# An antibody Fv at the surface of PhnA

The starting design is an antibody Fv that sits across helices and loops of the PhnA protein from Verrucomicrobiae. All structures here are models, and every effect on binding is a computed estimate that no experiment has checked.

Target sequence: MAALQSFGKDLARRAKSKCELCERAGEKLRIFEVPPEQRDPDMGRCLLLCGRCYEQADEPRRFQPGEHWRVLAGMAWSEIPMVQVMAVRLLRRQQDTQAWAREALATLDLEEEMETLVTECV

Starting design: VH: EVKLVESGGGLVQPGGSLSLSCAASGFKFLFAIMTWVRQPPGKALEWLALIKNKNKTETTEYSASVKGRFTISRDNSQSILYLQMNALRAEDSATYYCTRLDSRIPGLKYWGQGTTLTVSS VL: DIQMTQSPASLSVSVGETVTITCRATKNVDSLLAWYQQKQGRSPQLLVYAASKLVDGVPSRFSGSGSGTQFSLRINSLQSEDFGNYYCQHIFGKHYTFGGGTKLEIK

In silico complex, binder last:
């Protein structure tokens, strides 16, 4: 827990002080560890998320499919690996109910290594 | 270094057939989304077809203008992309480009130099 | 299918001017829009991807903006090497449709 807080400055710099999933600025941001949880804290496994994205990413039962997530069609192409992982996971949660999510996924071409990371935890 | 080299263009009579090839190197060809794009002289770019490997299944998509007449395929062992063109018409006269969609860049970053097809009596 | 409408079809402008080219999609393509430059006799070159991200090496006088169905490419302080044809393209879904192009000519 103390180690995660030590990442805050570097995460904010990487994220340009915006939510790393929906890109909303001007909101309080929280450090999100991308599942599965690592034994040792690793900044490369962390995202900086707004409250809305954090709660819906953290708890599948709280996830609300819909237009809020359309930004993920572009975020699934992120150069930041854990942004890409979470974007693809959240798009896949929506593919049965959201035609735009299926279409966004149809464009993607994930490397086998990245596919493994995406499917480690759903 | 990504490299794409098209070949096989030429002069063909209406109703004829021709196969284009694109030799590819510098990337993992099997996992790439490969496309064909054409440009008639003095006209706009037109996307024609793509081929991709999704969930270890090879899939293809075509524009309406060529569906049923053109077939995209590839030889993954030789890293060669193909376009078989049948029932050619005058409006198929164009420069044909082999292109690749990058895995991290949603756009066609890599283009060959093109090969020219002329369909004429 | 998603159609792309690009305007204007042509522009005649002087070096140093600022130009804006627009592209409209018939359906929401989110940010999956690219811009290309093509000089006569050459292959197209990708300038902008994801609506607003510049390819490495593209001068900062180029900028892209927009999302959803309306997009723009802006060229500030036009240089002589910027003349040529410009195309937008979406890559959303199964097809990768281009706009009709914009010819940028020296006045």
């Amino acid at each position: 827990m103390a180690a995660l807080q030590s990442f805050g400055k570097d995460l904010a710099r990487r994220a340009k002080s915006k939510c790393e999933l929906c890109e909303r600025a001007g909101e309080k941001l929280r450090i999100f560890e991308v599942p599965p949880e690592q034994r040792d804290p690793d900044m490369g496994r962390c995202l900086l998320l707004c409250g809305r994205c954090y709660e819906q990413a953290d708890e599948p039962r709280r996830f609300q499919p819909g237009e809020h997530w359309r930004v993920l069609a572009g975020m699934a192409w992120s150069e930041i690996p854990m942004v890409q992982v979470m974007a693809v996971r959240l798009l896949r949660r929506q593919q049965d109910t959201q035609a735009w999510a299926r279409e966004a996924l149809a464009t993607l071409d994930l490397e086998e290594e990245m596919e493994t990371l995406v499917t480690e935890c759903v | 270094e990504v490299k794409l080299v098209e070949s096989g263009g030429g002069l063909v009579q209406p109703g004829g057939s021709l196969s284009l090839s694109c030799a590819a190197s510098g990337f993992k060809f099997l996992f790439a989304i490969m496309t064909w794009v054409r440009q008639p002289p003095g006209k706009a770019l037109e996307w024609l077809a793509l081929i991709k490997n999704k969930n270890k299944t090879e899939t293809t998509e075509y524009s309406a203008s060529v569906k049923g007449r053109f077939t995209i395929s590839r030889d993954n062992s030789q890293s060669i992309l193909y376009l078989q063109m049948n029932a050619l018409r005058a409006e198929d006269s164009a420069t044909y480009y082999c292109t690749r969609l990058d895995s991290r860049i949603p756009g066609l970053k890599y283009w060959g130099q093109g090969t020219t097809l002329t369909v004429s009596s | 299918d998603i159609q792309m409408t690009q305007s204007p079809a042509s522009l005649s402008v002087s070096v140093g001017e600022t130009v804006t080219i627009t592209c409209r999609a018939t359906k929401n393509v989110d940010s999956l829009l690219a811009w290309y430059q093509q000089k006569q006799g050459r292959s197209p070159q990708l300038l902008v991807y994801a609506a607003s991200k510049l390819v490495d090496g593209v001068p900062s006088r180029f900028s892209g903006s927009g999302s959803g169905t309306q997009f723009s490419l802006r060229i500030n302080s036009l240089q002589s090497e910027d003349f040529g044809n410009y195309y937008c393209q979406h890559i959303f879904g199964k097809h990768y449709t281009f706009g009709g192009g914009t010819k940028l000519e020296i006045k």

Numbering runs sequentially along each chain, without an antibody scheme. Binder residues carry VH or VL, and all others belong to the target.

VH L101, VH P106 and VL I91 gather around target W77. VL F92 lies against target W100, E103 and A104, VL D30 forms a salt bridge with target R70, and VH I33 meets target D109. Each design adds replacements to the baseline, the best design so far.

## CDR-H3 and the light-chain contacts

In CDR-H3, VH D102 grazes target W77, while VH R104 hydrogen-bonds to Q84 and the S78 backbone. Does binding drop with VH D102H + VH R104E?

Result: Yes, it is predicted to drop, and the baseline stays. Both new side chains only skim W77. The lost hydrogen bonds are a plausible cause, though neither replacement is tested alone.

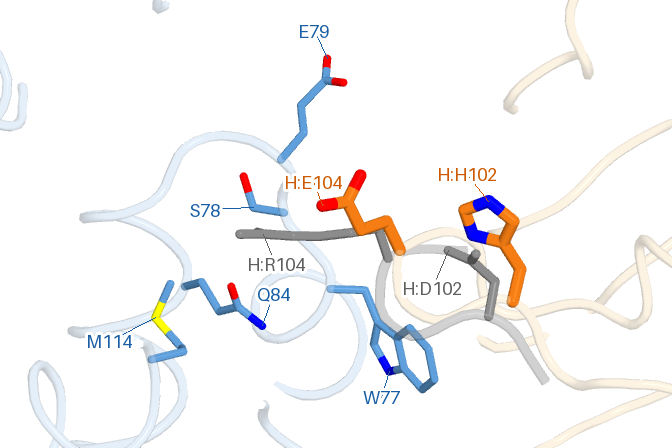
VH R104E and VH D102H near target W77, S78 and Q84, with old side chains gray, new ones orange and target residues blue. Dashes in these pictures mark polar contacts in a single prediction; the text follows the consensus of the predictions, so the two can differ.

VH K54 in CDR-H2 has no stable contact, and VL D30 in CDR-L1 touches target A73 while pairing with R70. What is the expected effect of VH K54R + VL D30E?

Result: Essentially no effect on binding is expected, so neither is kept. Glutamate preserves the charge and the salt bridge. VH R54 gains a hydrogen bond to the target L105 backbone while VL N28 loses contact with R70, changes that may offset each other.

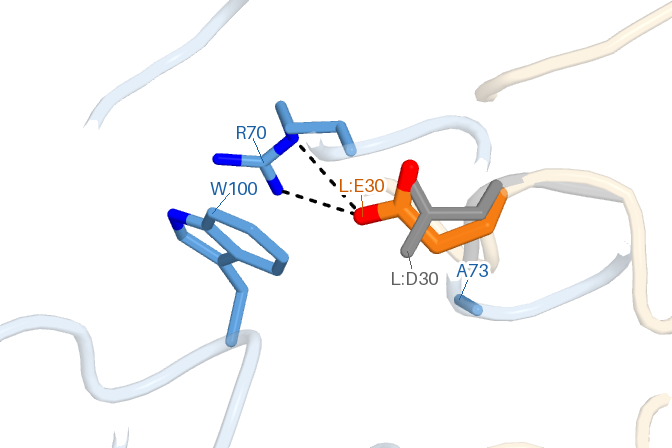
VL D30E beside target R70, A73 and W100.

VH R104 bonds to target S78 and Q84, and VL L32 in CDR-L1 rests against A73. What is the verdict on VH R104S + VL L32R?

Result: Very unfavourable; predicted binding falls sharply and the pair is discarded. The Fv cannot be placed reliably, so its contacts are unknown. A long, charged side chain may fit poorly against the small, nonpolar A73, but losing VH R104 could also matter.

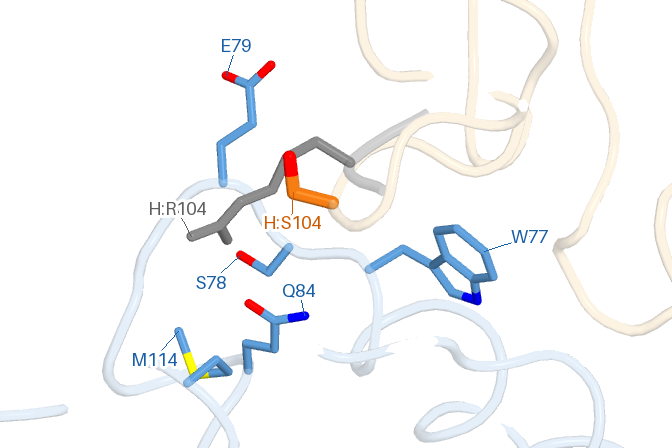
VH R104S near target W77, S78 and Q84.

VL L32 contacts target A73, while framework residue VL Y49 just reaches E79. Does binding drop with VL L32K + VL Y49W?

Result: Yes, predicted binding drops steeply, and the baseline stands. Again no dependable arrangement emerges. Two poor designs now share a positive charge at VL 32, which suggests a nonpolar preference there, although both carry a second replacement.

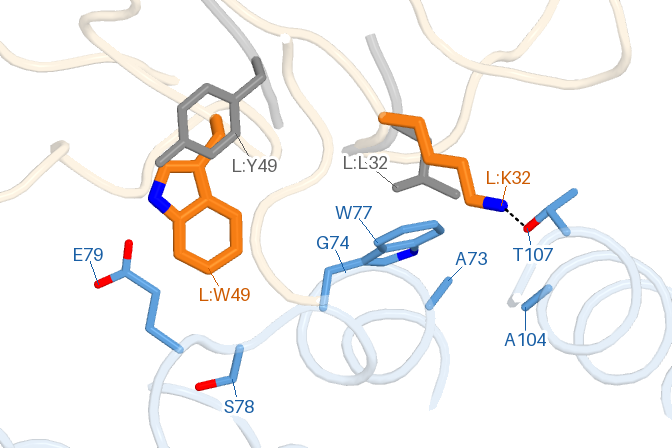
VL L32K and VL Y49W with target A73, G74, W77 and E79.

VH A32 in CDR-H1 brushes target D109, and VL F92 in CDR-L3 covers W100, E103 and A104. What should we expect from VH A32V + VL F92H?

Result: It is expected to diminish binding and is set aside. Valine adds no real contact. Histidine hydrogen-bonds to E103 but leaves W100 and A104, so the polar bond probably fails to repay the lost hydrophobic packing.

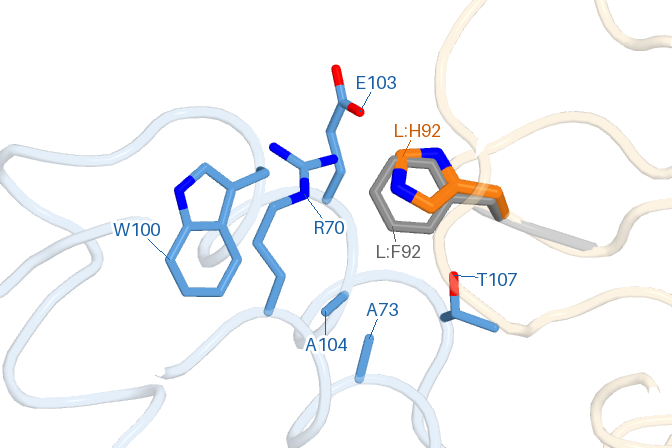
VL F92H facing target W100, E103 and A104.

## Around the target's T107 to E111 loop

VH N53 in CDR-H2 makes only glancing contact with target D109, and VL K94 in CDR-L3 has no consistent partner. What verdict does VH N53S + VL K94A receive?

Result: Favourable; predicted binding goes up, and this becomes the baseline. VH S53 hydrogen-bonds to D109 through both backbone and side chain, while VL A94 stays out of contact. A short hydroxyl donor seems well suited to the carboxylate, though removing the lysine may contribute.

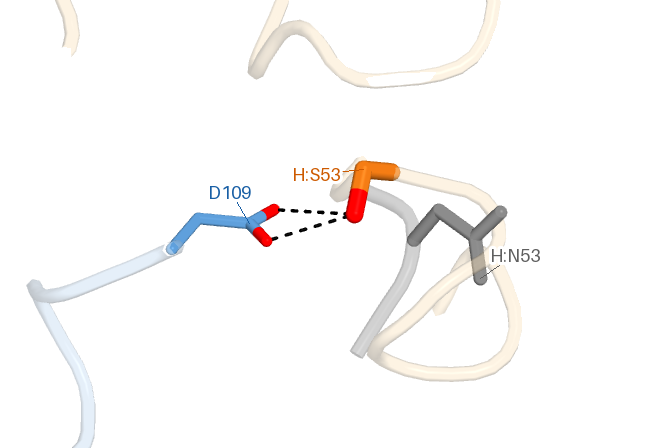
VH N53S next to target D109.

VH I33 in CDR-H1 leans on target D109, and in this baseline VH R104 only skims W77 through I80. Does binding drop with VH I33L + VH R104H?

Result: No, it is predicted to climb, and both replacements join the baseline. Leucine keeps the D109 contact. Histidine hydrogen-bonds to the W77 and S78 backbones and lies against E79. Its compact ring may fit this backbone better than flexible arginine, but the two replacements cannot be separated.

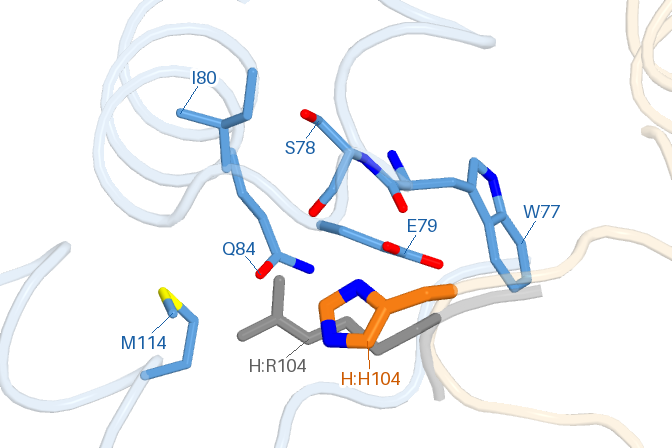
VH R104H alongside target W77, S78 and E79.

VH S53 is hydrogen-bonded to target D109. What is the expected effect of VH S53D?

Result: Weaker binding is expected, so serine stays. Aspartate loses hold of D109, VH N55 loses its bond to the target L110 backbone, and VH K54 ends up near the similarly charged target R92. The likely problem is that a donor has become an acid facing another acid.

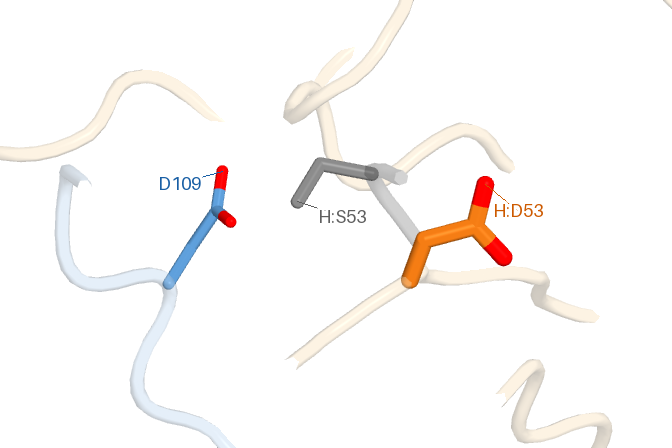
VH S53D with target D109.

VH N55 in CDR-H2 bonds to the target L110 backbone, and VL K27 in CDR-L1 forms a salt bridge with E103. What is the verdict on VH N55T + VL K27S?

Result: Neutral; predicted binding is flat, and the baseline is unchanged. Both interactions disappear, leaving threonine in faint contact with L110 and E112. They may be worth little because water competes for such polar groups.

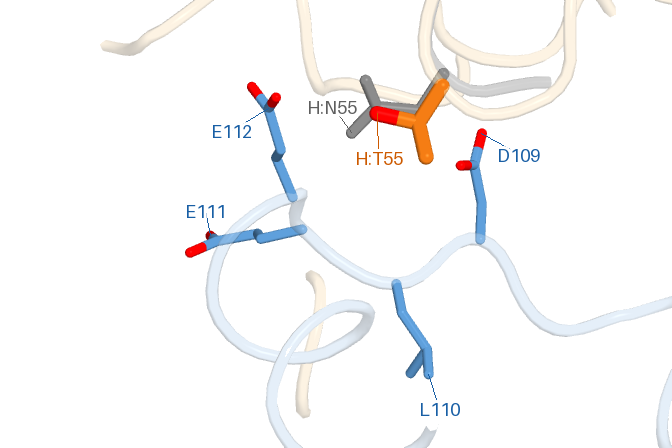
VH N55T near target L110, E111 and E112.

VL Y96 in CDR-L3 lightly touches target T107. Does binding drop with VL Y96T?

Result: No, modelled binding rises, and the replacement is carried forward. Threonine's own contact remains marginal. Elsewhere, VH L33 and VH L101 close onto T107 and the VH S103 backbone bonds to Q84, while VL G93 loses its bond to T107. Removing the bulky ring may let neighbouring loops settle closer.

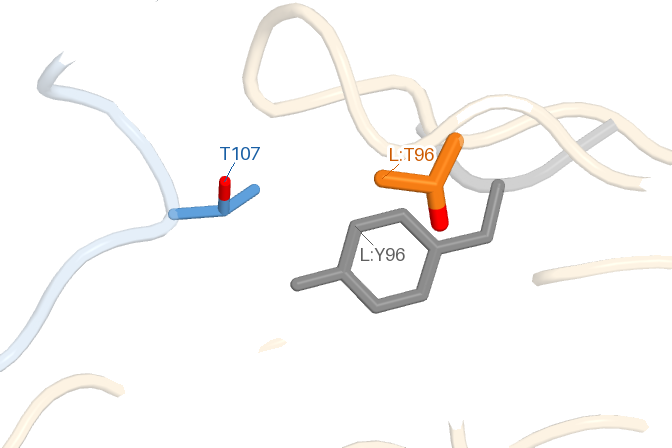
VL Y96T beside target T107.

VH N55 now only brushes target L110, E111 and E112. What should we expect from VH N55F?

Result: Binding is expected to stay about the same, and asparagine is retained. The new ring rests on E112, and VH F31 gains contact with E111. Aromatic rings probably gain little against glutamates, which favour contact with water.

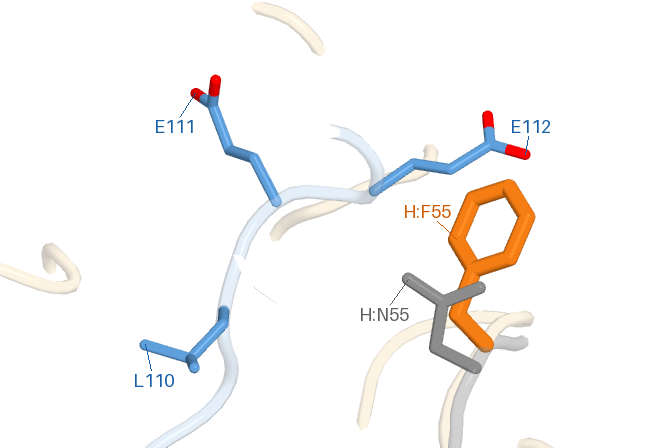
VH N55F with target L110, E111 and E112.

## The W77 patch and its flanks

VH P106 in CDR-H3 sits against target W77. What verdict does VH P106R receive?

Result: Strongly unfavourable; predicted binding goes far down, so proline stays. The model yields no trustworthy placement. Proline offers tryptophan a compact nonpolar surface and restrains the loop, and arginine probably sacrifices both.

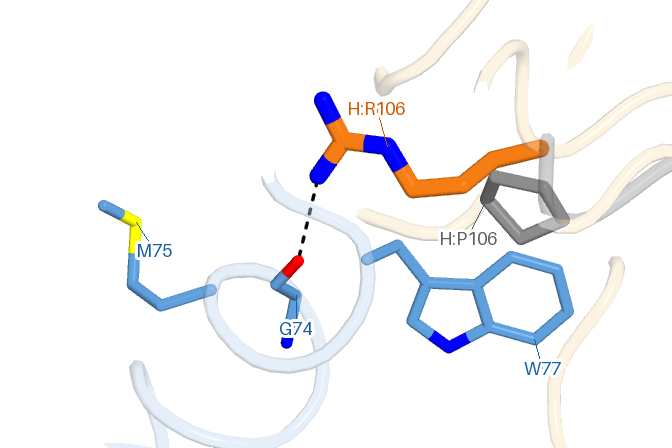
VH P106R near target G74, M75 and W77.

VH S103 in CDR-H3 bonds through its backbone to target Q84, while VL D30 touches A73 and pairs with R70. Does binding drop with VH S103M + VL D30W?

Result: Yes, a large drop is predicted, and neither is kept. Methionine reaches target W77, L108 and D109, and tryptophan spreads over R70, V71 and A73. However, the Q84 bond and the salt bridge vanish, as does the bond from VH H104 to S78. The added bulk appears to disrupt the polar fit, and either replacement could be responsible.

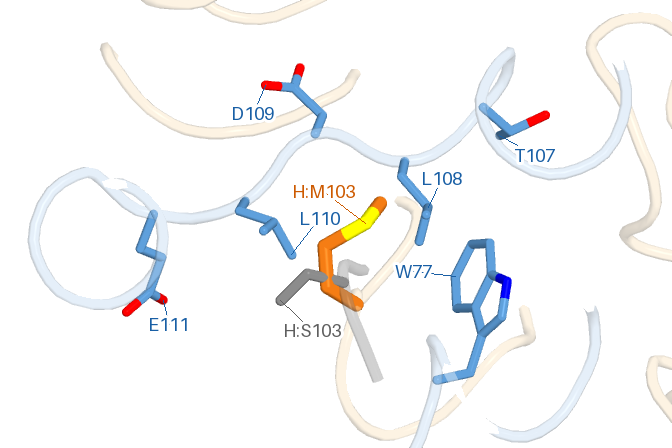
VH S103M among target W77, L108 and D109.

VH K56 in CDR-H2 lies near another positive charge, target R92, and VL D30 holds its salt bridge to R70. What is the expected effect of VH K56N + VL D30A?

Result: No clear change in binding is expected, and the baseline remains. VH N56 hydrogen-bonds to target D109 and the L110 backbone. Alanine gives up the salt bridge, and VH L33 and VH L101 withdraw from T107. Relief of repulsion and the new bonds may balance these losses.

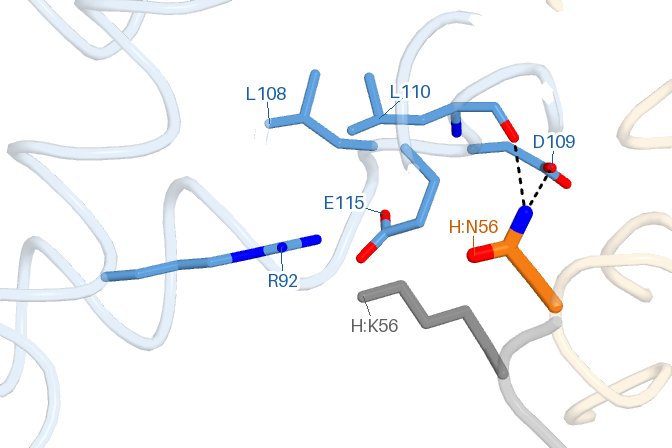
VH K56N near target R92, D109 and L110.

## The interface as a whole

The best design combines VH I33L + VH N53S + VH R104H + VL K94A + VL Y96T and is predicted to bind far better than the start.

Final design: VH: EVKLVESGGGLVQPGGSLSLSCAASGFKFLFALMTWVRQPPGKALEWLALIKSKNKTETTEYSASVKGRFTISRDNSQSILYLQMNALRAEDSATYYCTRLDSHIPGLKYWGQGTTLTVSS VL: DIQMTQSPASLSVSVGETVTITCRATKNVDSLLAWYQQKQGRSPQLLVYAASKLVDGVPSRFSGSGSGTQFSLRINSLQSEDFGNYYCQHIFGAHTTFGGGTKLEIK

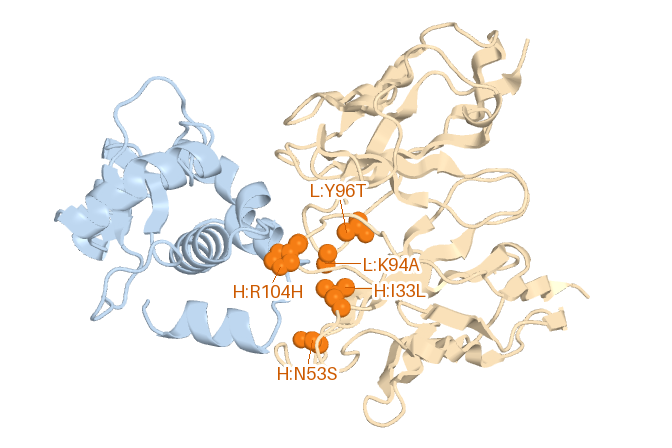
The final complex, with the target pale blue, the binder pale orange and side chains that differ from the start as orange spheres.

The predictions favour a nonpolar centre: VH P106, VH L101 and VL I91 around target W77, VL L32 against A73, and VL F92 against W100 and A104. A small residue at VL 96 seems to help VH L33 and VH L101 reach target T107.

Around this centre they favour compact hydrogen-bonding side chains, with serine at VH 53 for target D109 and histidine at VH 104 for the S78 backbone. Either acid at VL 30 can pair with target R70, although that bridge is dispensable in at least one combination. VH 55 tolerates quite different side chains.

The clearest things to avoid are arginine at VH 106 and aspartate at VH 53. Paired replacements also argue, less directly, against a positive charge at VL 32, histidine at VL 92, glutamate or serine at VH 104, and added bulk at VH 103 together with VL 30.